Side chains at the interface of a minibinder and glutathione peroxidase

The starting design is an 89-residue minibinder that rests two helices against a patch of loops on its target, glutathione peroxidase. All structures and outcomes described here are computed predictions, and none has been measured in an experiment.

Target sequence: MSIYEYTVTKANHESYSLAEYKNQVVLIVNTASECGFTKQFDGLEKLYQEYKGQGFTVLGFPCNQFGGQEPGSGAEAEQNCRLNYGVTFPIHEKIEVNGDNAHPLFKYIKEETKGIMGSKIKWNFTKFLVDRQGNVVARFAPTTTPEQLKKHIEKYL

Starting design: HLTPAERRRRRRLRRDYRNVQAERPESIRDFNRDIRKVLAQAEKIKTSPNPEAELEELIALAEDDVKYYAAIFAEQDSILAKIEAKLAQ

In silico complex, binder last:
Amino acid sequence: MSIYEYTVTKANHESYSLAEYKNQVVLIVNTASECGFTKQFDGLEKLYQEYKGQGFTVLGFPCNQFGGQEPGSGAEAEQNCRLNYGVTFPIHEKIEVNGDNAHPLFKYIKEETKGIMGSKIKWNFTKFLVDRQGNVVARFAPTTTPEQLKKHIEKYL
Amino acid sequence: HLTPAERRRRRRLRRDYRNVQAERPESIRDFNRDIRKVLAQAEKIKTSPNPEAELEELIALAEDDVKYYAAIFAEQDSILAKIEAKLAQ
């Protein structure tokens, strides 16, 4: 089982298979454009720029489930990220990450990184690291900064 | 006197305020559940082959979870304060 079995939809409503990212390291992040952690967009973009030439990408998924901090559409979230933080990695349509209506990709990656604390995503900017074979290898808390992720990403480059 | 647009904005703010207020007790219950899981895992460690190393890992995980909920509570407080300020205008 891998992330390559899942289809996602970009903010422009174009759907695609994550199999597109075979042989790349992927960082999957639930985002919010009005959160106190929005400075992390700068750091995520720096990671993307630093490692994209080595087969690395970041996939942002806007979500309104934590503090109501993503009230608009995915397209509005994408515009906000690009204008305010210069984000160039893919931003997707707004989704849910917890509950019965959670996107199938997030149900999967949560279960693959389930620890003793369960699978529930607790806040905006939770990160999931995926290796070049589509295996979910780690989950990182909102309080783990993009800079702190460098050593973990480099293990799988 | 408030315009229709201003009334809609204030209704949205009050709704958002109520929703964040409701999130706080849920976050507290989730944290308490996590603590119970830590305690249950500690009982399992008693019979493990390497209890000292496993306990160290469990403590680090619990400390990270405390930091997560502290950050969540700070964000919720910040959101509530911002809404209160907007409604006072």
């Amino acid at each position: 089982m891998s992330i390559y079995e899942y289809t996602v939809t970009k903010a422009n409503h174009e759907s695609y298979s994550l199999a597109e990212y075979k042989n790349q390291v992927v960082l999957i992040v639930n985002t919010a454009s009005e959160c106190g952690f929005t400075k992390q967009f700068d750091g995520l973009e720096k990671l993307y720029q630093e490692y994209k030439g080595q087969g690395f990408t970041v996939l942002g998924f806007p979500c309104n489930q934590f503090g109501g901090q993503e009230p608009g559409s995915g397209a509005e979230a994408e515009q906000n990220c690009r204008l305010n933080y210069g984000v160039t990695f893919p931003i997707h349509e707004k989704i849910e990450v917890n509950g019965d209506n959670a996107h199938p990709l997030f149900k999967y990656i949560k279960e693959e990184t389930k620890g003793i604390m369960g699978s529930k995503i607790k806040w905006n900017f939770t990160k999931f690291l995926v290796d070049r074979q589509g295996n979910v290898v780690a989950r990182f808390a909102p309080t783990t900064t993009p800079e702190q992720l460098k050593k973990h990403i480099e293990k799988y480059l | 006197h408030l315009t229709p647009a201003e009334r809609r904005r204030r209704r949205r703010l009050r709704r958002d305020y109520r929703n964040v207020q409701a999130e706080r007790p849920e976050s507290i219950r989730d944290f308490n559940r996590d603590i119970r899981k830590v305690l249950a895992q500690a009982e399992k460690i008693k019979t493990s082959p390497n209890p000292e190393a496993e306990l160290e890992e469990l403590i680090a995980l619990a400390e990270d979870d405390v930091k997560y909920y502290a950050a969540i509570f700070a964000e919720q407080d910040s959101i509530l304060a911002k809404i209160e300020a907007k409604l006072a205008q």

On binder helix 1, Val20 and Glu23 meet target Gly67, while Asp30 and Asp34 form salt bridges with target Lys120 and Lys122, respectively. On helix 2, Leu61 covers target Ile116 and Met117, and Asp65 also pairs with Lys122. Further along, binder Ile72, Glu75 and Gln76 gather around target Trp123. Each candidate is made from, and compared with, the best design so far, called the incumbent.

1. With E75N, predicted affinity falls sharply. Binder Glu75 hydrogen-bonds to the backbone of target Gly36 and lies against Trp123, whereas the asparagine candidate cannot be placed reliably on the target. Asparagine is shorter and uncharged, and may be unable to reach that backbone. The starting design remains the incumbent.

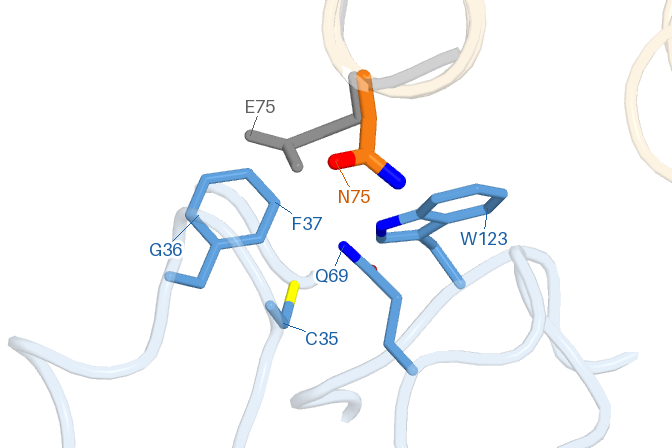
E75N, laid onto the earlier design's pose, with the old side chain gray, the new one orange, and target residues including Gly36 and Trp123 blue. Throughout, dashed lines are the polar contacts of just the one model drawn; the text counts only contacts that most of the models share.

2. The L61F candidate is expected to be a much weaker binder. Leucine fits against target Ile116 and Met117, but with phenylalanine no dependable binding arrangement emerges. Both side chains are hydrophobic, which suggests that the larger, rigid ring is the wrong shape for the space. Leu61 stays.

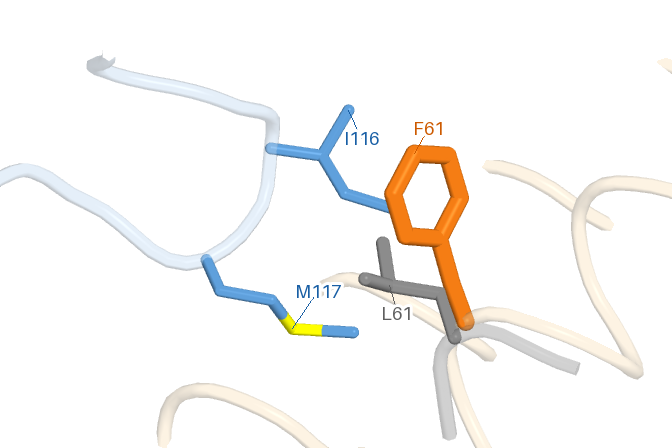
L61F beside target Ile116 and Met117.

3. Y69D has a positive predicted effect. The tyrosine on helix 2 leans against target Lys122, and the aspartate forms a salt bridge with it. Although binder Asp34 and Asp65 already engage this lysine, further negative charge apparently suits it better than an aromatic ring does. This candidate becomes the incumbent.

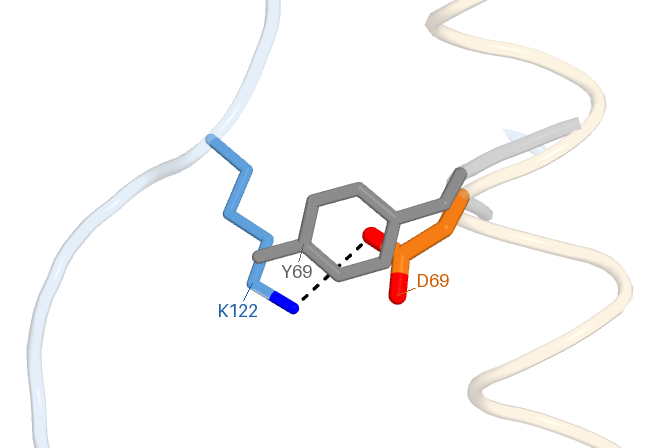
Y69D next to target Lys122.

4. E75Q leaves predicted affinity essentially unchanged. Like the incumbent's glutamate, glutamine hydrogen-bonds to the backbone of target Gly36 and contacts Gly36, Phe37 and Trp123. Set beside E75N, this implies that length matters more than charge here, since the two amides differ only by a methylene group. The incumbent keeps Glu75.

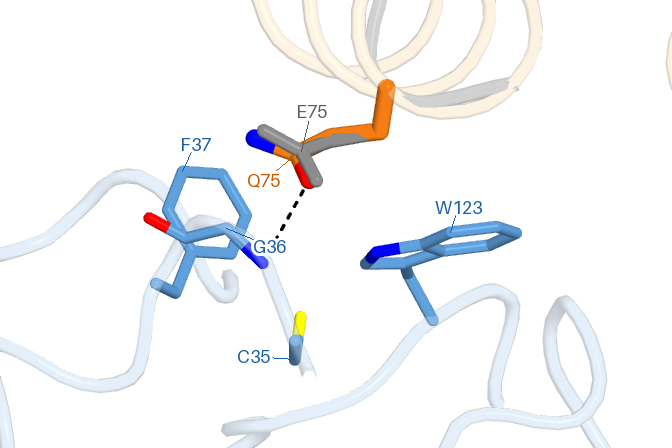
E75Q with target Cys35, Gly36, Phe37 and Trp123.

5. The predicted effect of K37I is neutral. On helix 1, the lysine rests against target Met117, and isoleucine reaches Ile116 as well. Extra hydrophobic contact at this position seems to bring no net benefit, and the replacement is not kept.

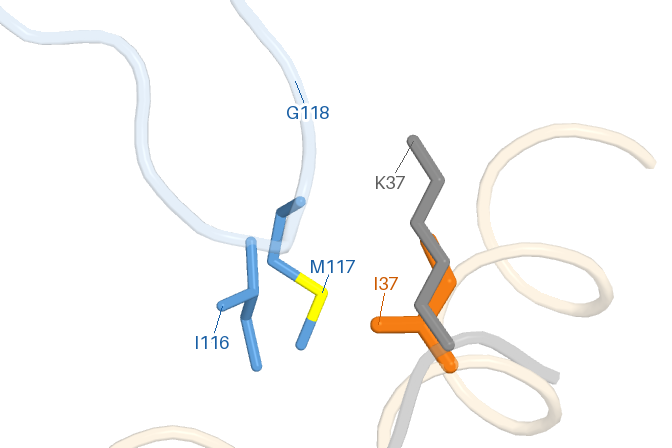
K37I near target Ile116, Met117 and Gly118.

6. Predicted affinity falls with E23D. Glu23, on helix 1, touches target Phe66 and hydrogen-bonds to the Gly67 backbone. Aspartate preserves the bond but trades Phe66 for Trp123. Elsewhere, binder Ile79 loses target Trp123, binder Arg33 approaches the like-charged target Lys120, and binder Lys37 gains a hydrogen bond to the backbone of target Met117. The shorter side chain may draw the binder into a less favorable position, and Glu23 is retained.

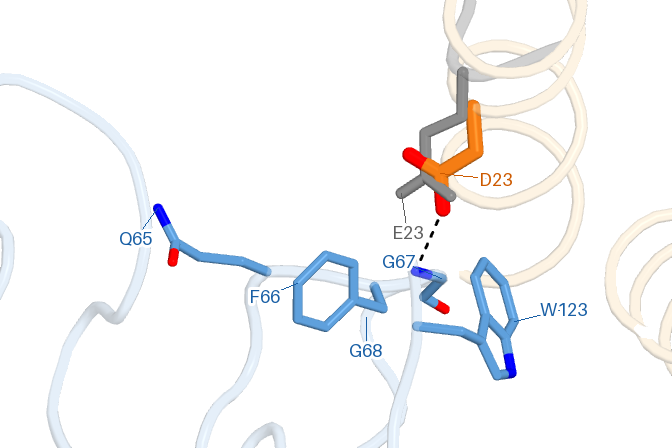
E23D among target residues including Phe66, Gly67 and Trp123.

7. A candidate combining A22R and K37A is expected to be a stronger binder. Both positions are on helix 1. Neither alanine nor arginine at position 22 makes lasting contact with the target, while Ala37 gives up the lysine's contact with target Met117 and only grazes Ile116. These contacts do not explain the gain, and neither replacement can be credited alone. Both pass into the new incumbent.

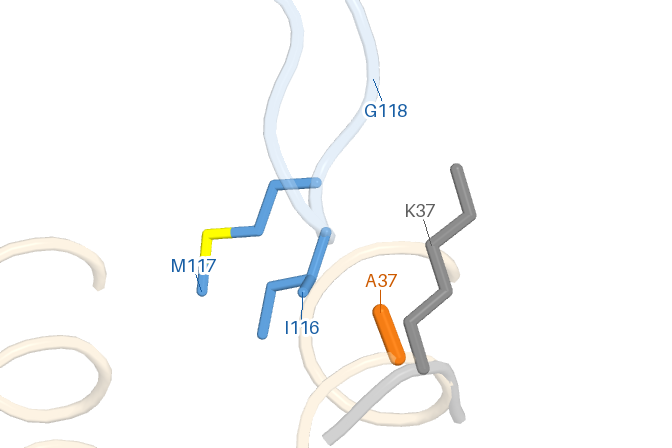
K37A with target Ile116, Met117 and Gly118.

8. E26Q makes no appreciable difference to predicted affinity. Glu26, on helix 1, only brushes target Lys120, and glutamine has no consistent partner on the target. There was probably little interaction to lose, and the incumbent stands.

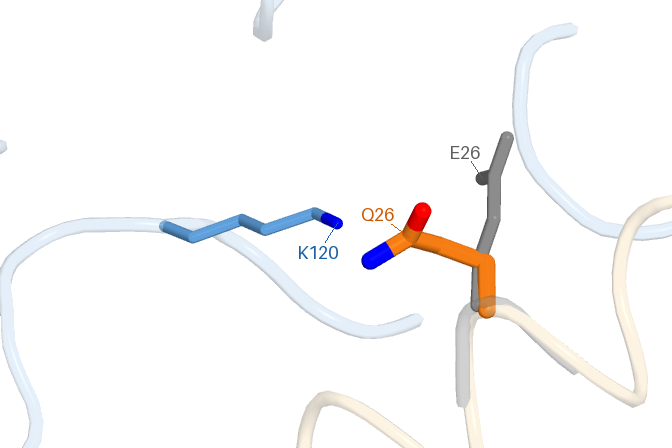
E26Q and target Lys120.

9. For I79N, the predicted effect is negative. Ile79, on helix 2, sits against target Gly67, Gln69 and Trp123. Asparagine merely skims Gly67 and Gln69 and no longer meets the tryptophan. A polar amide seems a poor substitute for the branched hydrocarbon covering this surface, and Ile79 stays.

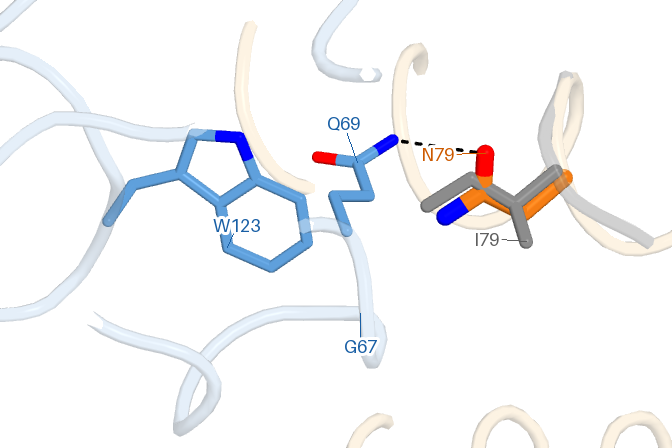
I79N facing target Gly67, Gln69 and Trp123.

10. D69Y restores the original tyrosine, and predicted affinity falls. Tyrosine touches target Lys122 and hydrogen-bonds to it, but the salt bridge is gone, and binder Glu75 also loses contact with target Phe37. Together with candidate 3, this suggests that a neutral hydrogen bond does not make up for charge pairing at this position. Asp69 is kept.

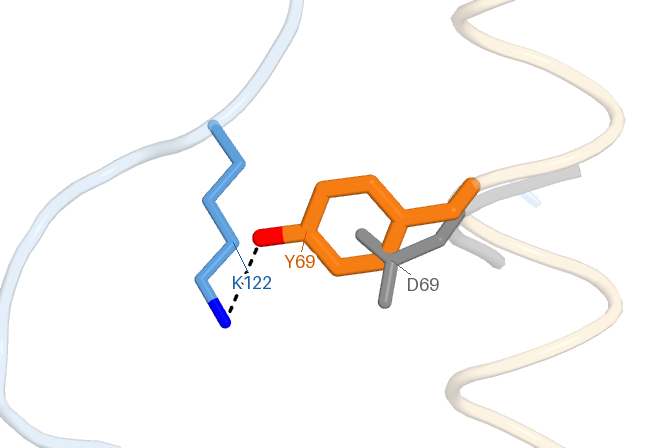
D69Y alongside target Lys122.

11. I72D has a strongly negative predicted effect. Ile72, on helix 2, nestles against target Lys122 and Trp123, while the position of the aspartate candidate on the target is uncertain. Isoleucine probably covers the tryptophan ring and the hydrocarbon stem of the lysine, where a carboxylate would be costly to strip of water. A nearby lysine is therefore not reason enough to add an acid. The incumbent is unchanged.

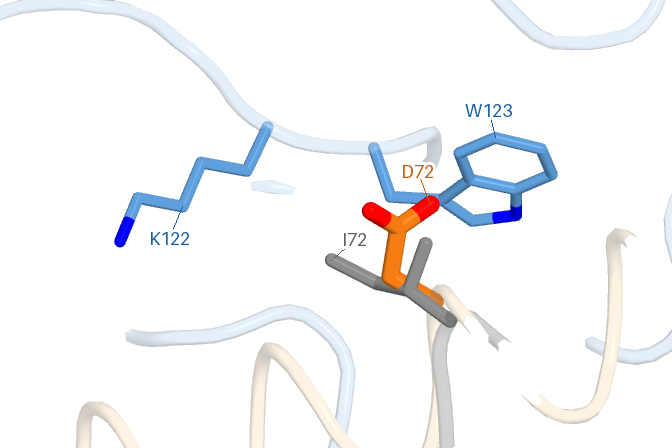
I72D with target Lys122 and Trp123.

12. Predicted affinity rises with Y68E. On helix 2, glutamate touches the same target residues as the incumbent's tyrosine: Lys122, Ala141 and Pro142. No new salt bridge appears, so the contacts leave the gain unexplained, though longer-range attraction to the lysine is plausible. This candidate takes over as the incumbent.

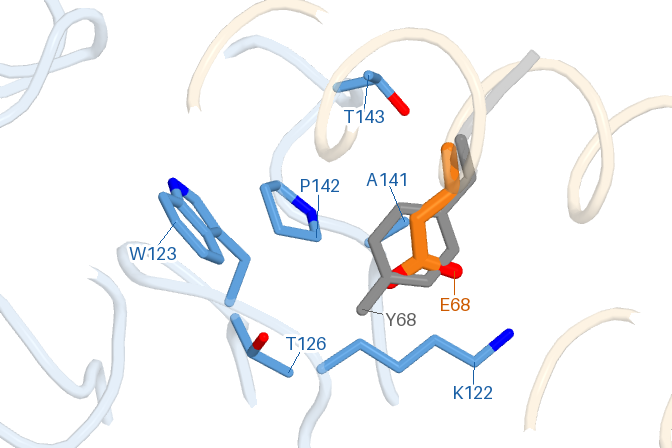
Y68E amid target residues including Lys122, Ala141 and Pro142.

13. The N32K candidate is expected to bind about as well as the incumbent. Neither side chain at this helix 1 position engages the target persistently. Binder Glu68 loses its contact with target Lys122, apparently at little cost. The replacement is not carried forward.

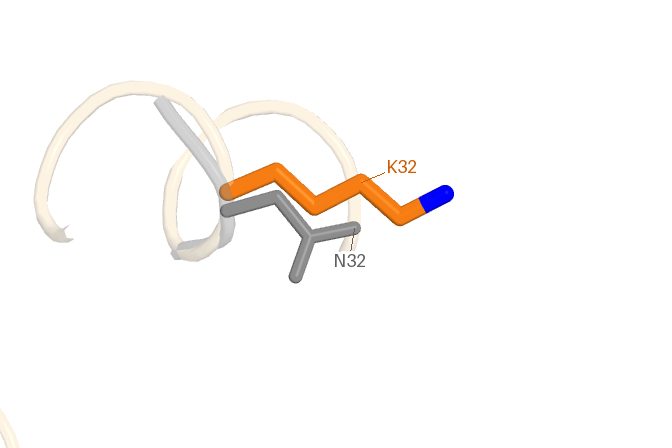
N32K, with no target residue close enough to be drawn.

14. With D65N, predicted affinity holds steady. This helix 2 residue still lies against target Met117, and its salt bridge to Lys122 becomes a hydrogen bond. Binder Glu68 again loses touch with that lysine. A neutral partner may suffice at position 65 because binder Asp34 and Asp69 still supply negative charge. The incumbent retains Asp65.

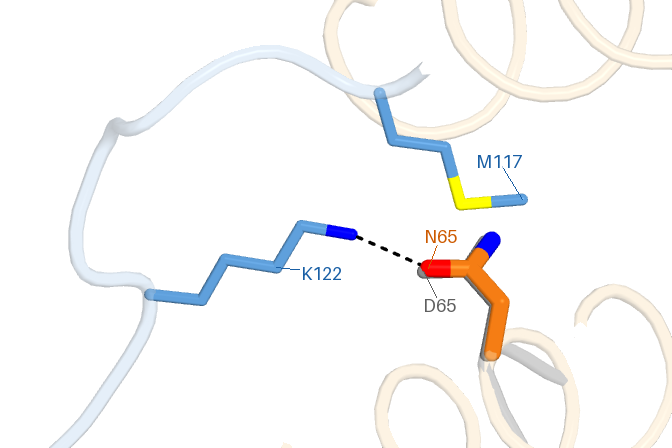
D65N near target Met117 and Lys122.

15. V66A is neutral in its predicted effect. Neither valine nor alanine at this helix 2 position keeps contact with the target, so trimming the side chain presumably leaves the interface undisturbed. The incumbent stays as it is.

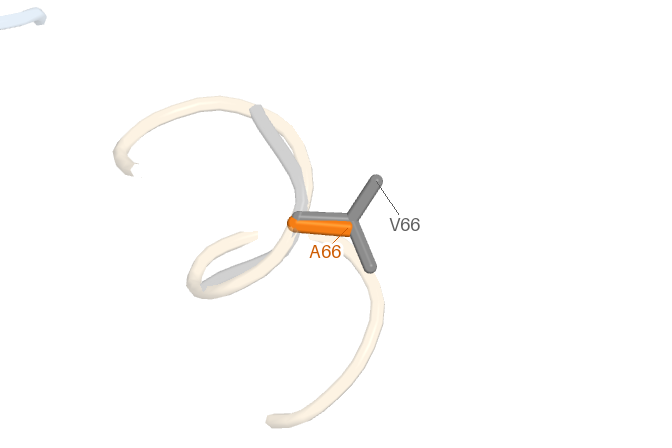
V66A, with no target residue near enough to show.

The best design overall is candidate 12, which carries A22R, K37A, Y68E and Y69D. Its interface is modelled with confidence, and it is expected to be a much stronger binder than the starting design.

Final design: HLTPAERRRRRRLRRDYRNVQRERPESIRDFNRDIRAVLAQAEKIKTSPNPEAELEELIALAEDDVKEDAAIFAEQDSILAKIEAKLAQ

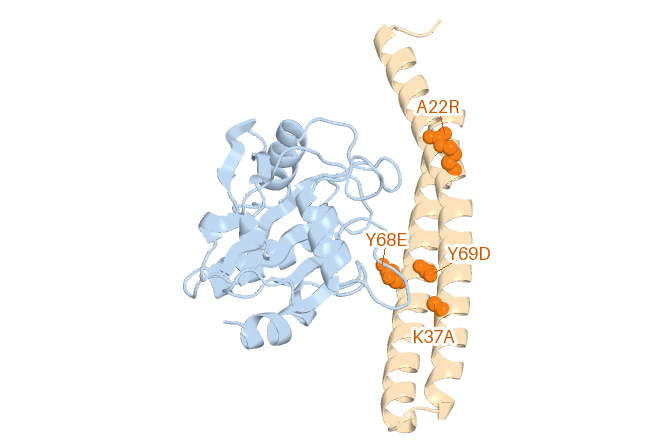
The final complex, with the target pale blue, the binder pale orange, and the side chains changed by A22R, K37A, Y68E and Y69D as orange spheres.

Against this target, the predictions favor acidic side chains around the loop lysines. Binder Asp30 pairs with target Lys120, and binder Asp34, Asp65 and Asp69 pair with target Lys122, with Glu68 close by. Acids are preferred to tyrosine at positions 68 and 69, while position 65 tolerates an amide. Positions 30 and 34 were never varied, so their importance is inferred from contacts alone.

The predictions also favor aliphatic side chains on the nonpolar surfaces: binder Leu61 against target Ile116 and Met117, and binder Ile72 and Ile79 against target Trp123. Binder positions 23 and 75 call for polar side chains of glutamate's length, which hydrogen-bond to the target backbone at Gly67 and Gly36, and glutamine serves about equally well at 75. The changes to avoid are shortening either of these side chains, putting a bulky ring at 61, placing an acid at 72, and substituting a small polar residue at 79.